Our target was general odorant-binding protein 83a-like isoform X1 from Phymastichus coffea, or possibly one domain of it. The site was a stretch of loop and the helices beside it, and the binder was a nanobody of 126 residues.

The target sequence was: MNFHLVFCLFVIGMLFKSTEGGNKMDLEGLKDMLKPMSKSCKTKTGVSDAVVAGTKDGLFPKERPLMCFLKCLSVMLKAMNKKGEFTLRDLNKQIDLLIMEDLAPRMKAVVKKCVDNVPPSDDPCELAYNMVVCGYNEDSSLYFLPS

The starting nanobody was: QVQLVESGGGLVQAGGSLRLSCAVSGRISDTYVFGWFRQAPGKEREFVAGIKWGSGSSYVADSAKGRFTISRDNAKNSVYLQMDSLKPEDTALYYCAAHDLKGRVGLLLEEDFDYWGQGTQVTVSS

This is the structural model for those sequences.
Amino acid sequence: MNFHLVFCLFVIGMLFKSTEGGNKMDLEGLKDMLKPMSKSCKTKTGVSDAVVAGTKDGLFPKERPLMCFLKCLSVMLKAMNKKGEFTLRDLNKQIDLLIMEDLAPRMKAVVKKCVDNVPPSDDPCELAYNMVVCGYNEDSSLYFLPS
Amino acid sequence: QVQLVESGGGLVQAGGSLRLSCAVSGRISDTYVFGWFRQAPGKEREFVAGIKWGSGSSYVADSAKGRFTISRDNAKNSVYLQMDSLKPEDTALYYCAAHDLKGRVGLLLEEDFDYWGQGTQVTVSS
Repeated sequence: MNFHLVFCLFVIGMLFKSTEGGNKMDLEGLKDMLKPMSKSCKTKTGVSDAVVAGTKDGLFPKERPLMCFLKCLSVMLKAMNKKGEFTLRDLNKQIDLLIMEDLAPRMKAVVKKCVDNVPPSDDPCELAYNMVVCGYNEDSSLYFLPS
Repeated sequence: QVQLVESGGGLVQAGGSLRLSCAVSGRISDTYVFGWFRQAPGKEREFVAGIKWGSGSSYVADSAKGRFTISRDNAKNSVYLQMDSLKPEDTALYYCAAHDLKGRVGLLLEEDFDYWGQGTQVTVSS
């Protein structure tokens, strides 16, 4: 069996999980889904494991590898669109598709606050960084990036 | 709230080492972050290293990475900067700084720090 075909079917299966009977996730499920994405994004951006781990303690040094790592994750989650933007419509759509109903209202409140307050930027890495920093400051208990 | 007093500066030859100390008086909570900044004559003050008091998570600026290490000692209420492989361009007035994150992110930007020491001079001769 072709490894690339098996891999493509696996990726497609992950995309369809949220539509196959309403398998929505809590924070633990989100962290587990993000582990392989985080590994891929670390490789692409060169951000160190130590810098990513420090974000769990609220340390977000403004350095380009970290900023582009957060952008990479935002794109994979379809939170950031192809134009490098966050819109409330796109964010609410992903929350409705992926997140358990009892958690979703809290996440929607955070993303609305951050879409309203984070200024636009021509640099998608900087924009993603500012959005994640805003989200952490609004409700750090919702921070779901893996270490 | 807190007061900061730096010590350990001095004159050292290139390639040498110094250890700076920041004695902290007042009440420190786990959400405090401490930083070392430096200012060379005629230049803007720049970040060197930072550490979160409770967890000990730390970050060192690229200009000092691999040469400087930040640490803290809970029992002595002190923050340290170990400076190895010193270069003449490390010559500056070094400041200890602090602020309480209170659950917000620490960006390690100079403007976010509320408390500053008087500074200790480090001079590296060639």

Nothing here was measured: both the structures and the binding outcomes were computed predictions. Residues are numbered sequentially along each chain, without an antibody numbering scheme.

At the outset, the binder's CDR2 hydrogen-bonded to target Asp57 and Glu63. Its CDR3 ran along the target's loop at Gly58 and Phe60 and reached the helical residues Tyr129, Val133, Tyr136 and Asn137. Each round tested a substitution against the working design, the best so far.

We began in CDR3 with p.Leu101Ile, which was predicted to match the working design as a binder. Leucine had made no steady contact, and isoleucine only grazed target Asp57 and Gly58. In CDR1, binder Val33 picked up target Leu59, to no evident benefit, so leucine stayed.

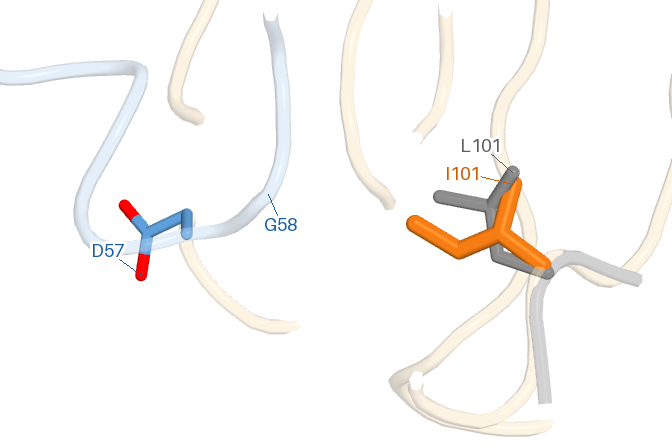
The p.Leu101Ile substitution near target Asp57 and Gly58, with the old side chain gray, the new one orange and target residues blue. Throughout, dashed lines are the polar contacts of just the one model drawn; a bond that most other predictions lack is treated as absent in the text.

The p.Val105Arg variant, also in CDR3, was expected to bind far less tightly. Valine had nestled against target Phe60, Val133, Tyr136 and Asn137, its backbone hydrogen-bonding to Asn137. Arginine gave no reliable placement, probably because a long, charged side chain suited this largely hydrophobic pocket poorly.

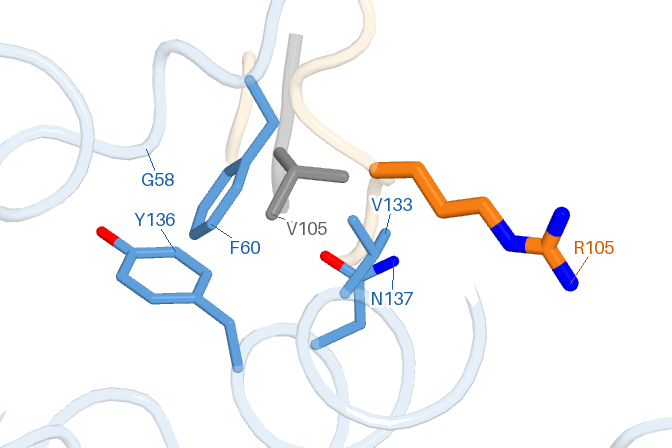
The p.Val105Arg substitution with target Phe60, Val133, Tyr136 and Asn137.

For the binder carrying p.Leu108Glu, predicted association was strongly disfavored. This CDR3 leucine had only brushed target Leu59 and Pro61, yet the glutamate variant had no convincing binding mode. Such light contacts hardly explained the loss, though a charge beside nonpolar residues may have been costly.

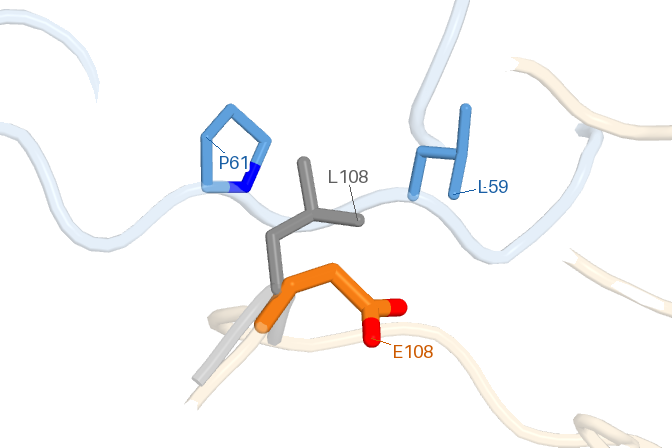
The p.Leu108Glu variant laid onto the earlier pose, near target Leu59 and Pro61.

In CDR2, p.Lys52Gly left the working design the better predicted binder. Lysine had donated a hydrogen bond to the backbone of target Asp57. Glycine had no side chain to offer, and the modelled complex became uncertain.

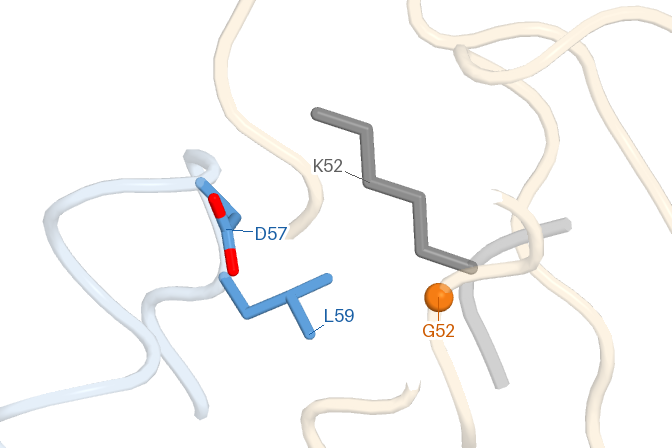
The p.Lys52Gly substitution beside target Asp57 and Leu59.

The p.Val105Phe variant was predicted to bind much more weakly, and could not be placed reliably. Phenylalanine was hydrophobic like valine, so I would infer that the space between target Phe60 and the helix was too small for its ring.

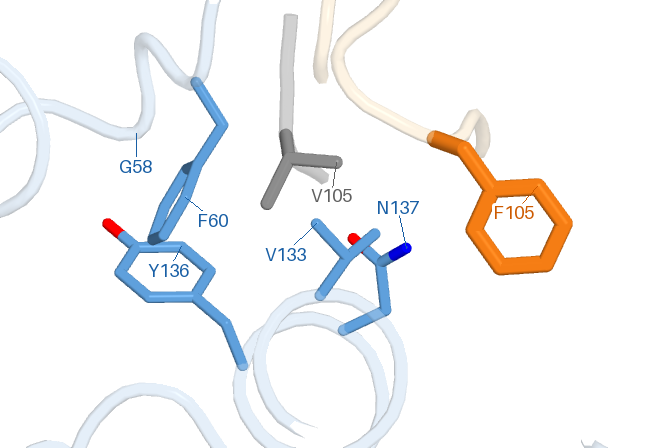
The p.Val105Phe variant laid onto the earlier pose, among target Phe60, Val133, Tyr136 and Asn137.

With p.Leu107His in CDR3, computed association was strongly favored over the working design. Leucine had rested against target Tyr129 and Val133. Histidine preserved that packing, added a hydrogen bond to Tyr129, and made a main-chain hydrogen bond with target Lys62. Its ring apparently served as both a packing surface and a polar partner for the tyrosine. This became the working design.

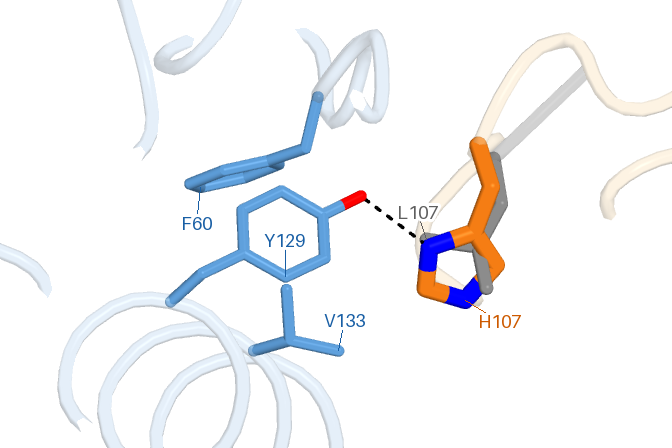
The p.Leu107His substitution with target Phe60, Tyr129 and Val133.

Next came p.Lys102Gly, predicted to bind about as well as the new working design. Neither residue at this CDR3 position touched the target steadily, which fitted the outcome, and we kept lysine.

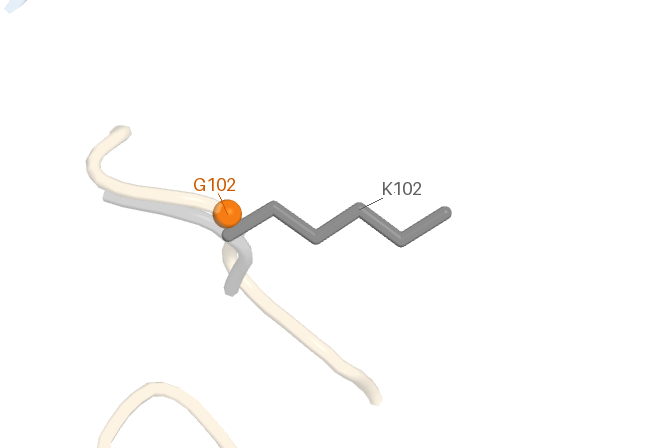
The p.Lys102Gly substitution, with no target residue close enough to draw.

The p.His107Gly variant was expected to bind far less tightly, and its position on the target was unresolved. Glycine removed the ring that had engaged target Tyr129 and Val133, suggesting that the backbone alone could not hold this spot.

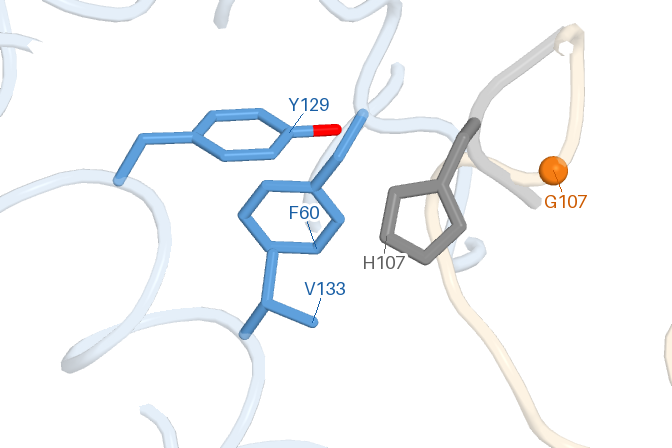
The p.His107Gly variant laid onto the earlier pose, near target Phe60, Tyr129 and Val133.

For p.Gly106Pro, in CDR3, modelled association was heavily disfavored, with no dependable arrangement of the partners. Glycine had formed main-chain hydrogen bonds with target Gly58 and Phe60. Proline lacks an amide hydrogen and restricts the backbone, so it probably disrupted that pairing.

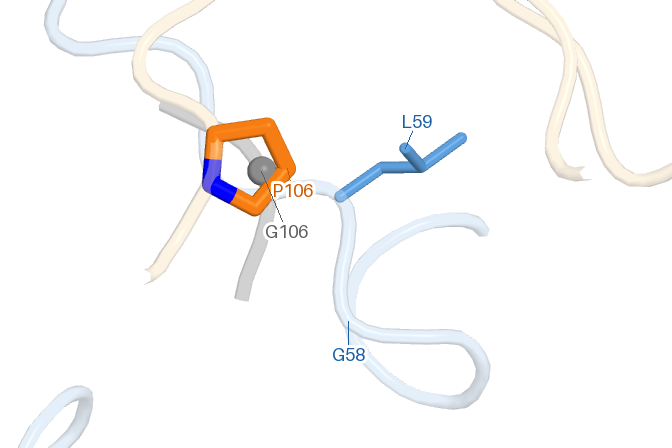
The p.Gly106Pro substitution beside target Gly58 and Leu59.

Against p.Val105Ser, the working design remained the better predicted binder. Serine retained the contact with target Phe60 and the backbone bond to Asn137, and even added a hydrogen bond to Asn137. But it lost valine's packing against Val133, Tyr136 and Asn137. Filling the pocket seemed to matter more than the extra bond.

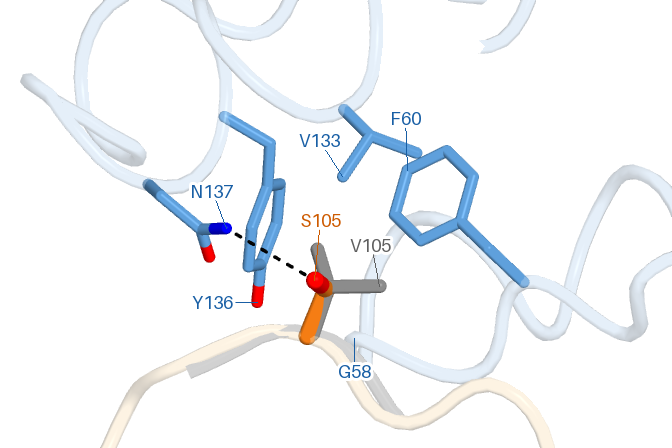
The p.Val105Ser substitution with target Phe60, Val133, Tyr136 and Asn137.

The p.Leu101Asn variant was predicted to bind much less tightly. Where leucine had no steady contact, asparagine hydrogen-bonded to the backbone of target Gly58, and binder Val33 again met target Leu59. However, binder Gly106 lost its main-chain bonds to Gly58 and Phe60, and binder Tyr59 lost its packing against target Glu63. The new bond may have come at the expense of a more valuable pairing.

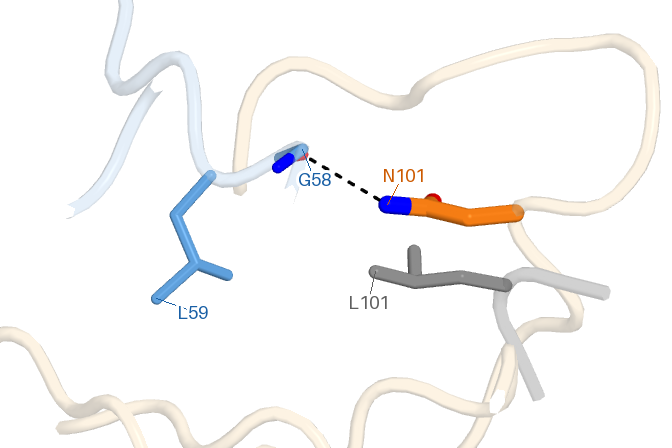
The p.Leu101Asn substitution beside target Gly58 and Leu59.

For the binder carrying p.Ser55Asn, in CDR2, predicted association was strongly disfavored. Serine had hydrogen-bonded to target Asp57, whereas asparagine yielded no trustworthy complex. Asparagine can donate hydrogen bonds too, so perhaps its greater size was the difficulty.

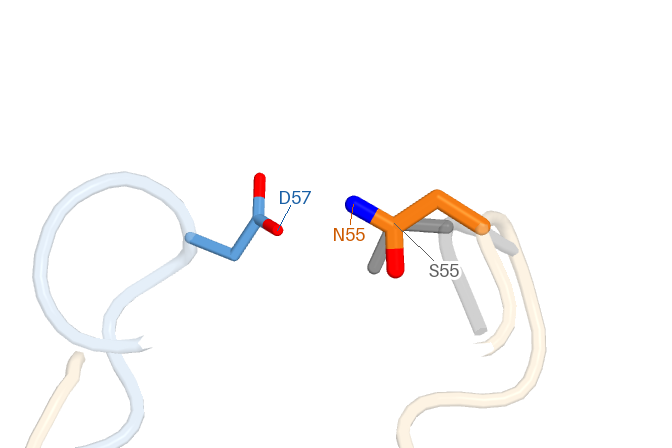
The p.Ser55Asn variant laid onto the earlier pose, beside target Asp57.

With p.Gly106Leu, the working design was the better predicted binder by a wide margin. Leucine kept glycine's main-chain bonds to target Gly58 and Phe60, and both it and binder Val33 gained contact with target Leu59. Those contacts did not explain the result.

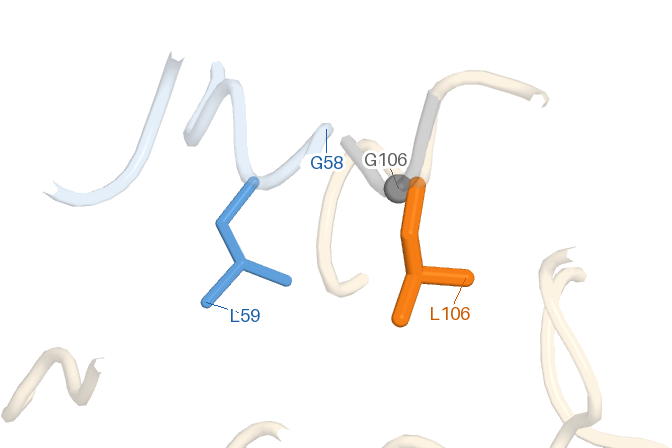
The p.Gly106Leu substitution beside target Gly58 and Leu59.

The p.Gly106Ile variant was expected to bind more tightly than the working design. It too preserved the main-chain bonds and brought both residue 106 and Val33 against target Leu59. In addition, binder Leu101 settled against target Gly58, and binder His107 traded its main-chain bond with target Lys62 for a hydrogen bond to the Phe60 backbone. Since leucine had also reached Leu59, that contact alone could not explain the gain. Isoleucine branches closer to the backbone, which may have favored an extended conformation and seated its neighbors better. We carried it forward.

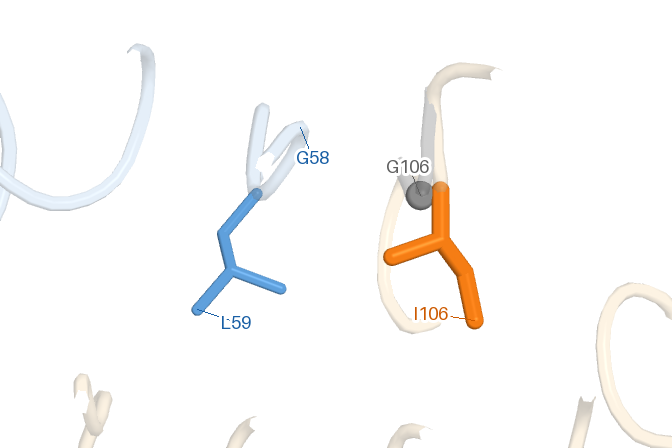
The p.Gly106Ile substitution beside target Gly58 and Leu59.

For p.Leu101Phe, computed association was strongly disfavored relative to that design. Leucine had by then been lying against target Gly58, while phenylalanine merely skimmed Asp57. Binder His107 also lost its bond to the Phe60 backbone and its contact with target Lys62. The bulkier ring plausibly shifted CDR3, and leucine stayed.

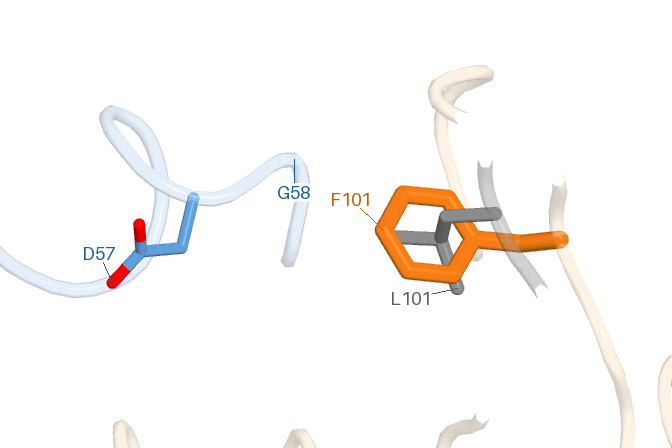
The p.Leu101Phe substitution near target Asp57 and Gly58.

The best design overall therefore carried p.Gly106Ile and p.Leu107His. It had a confidently modelled interface and was predicted to bind far better than the start.

Its sequence was: QVQLVESGGGLVQAGGSLRLSCAVSGRISDTYVFGWFRQAPGKEREFVAGIKWGSGSSYVADSAKGRFTISRDNAKNSVYLQMDSLKPEDTALYYCAAHDLKGRVIHLLEEDFDYWGQGTQVTVSS

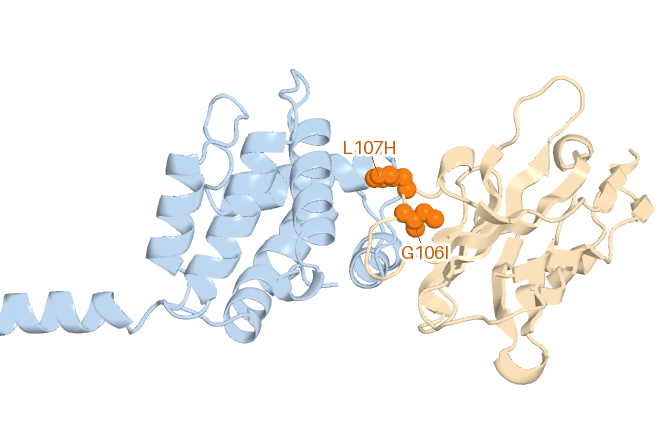
The whole final complex, with the target pale blue, the binder pale orange and the changed side chains as orange spheres.

So what did the predictions favor against this target? Binder positions 105 to 107 formed the heart of the interface. They favored compact, hydrophobic valine at 105, between target Phe60 and the helix; isoleucine at 106, with its backbone paired to target Gly58 and Phe60; and histidine at 107, to pack and hydrogen-bond with target Tyr129.

In CDR2, they favored hydrogen-bond donors around target Asp57: Lys52, which also formed a salt bridge in the final model, and the small Ser55. Binder Ser57, Tyr59 and Arg104 made contacts too, but were never varied. Position 101 suited leucine or, in the starting design, isoleucine, while 102 tolerated losing its side chain.

The predictions disfavored bulk, charge or a small polar residue at 105, proline or leucine at 106, glycine at 52 or 107, asparagine at 55 or 101, phenylalanine at 101, and glutamate at 108. An added hydrogen bond was favored only where the existing packing and backbone pairing survived.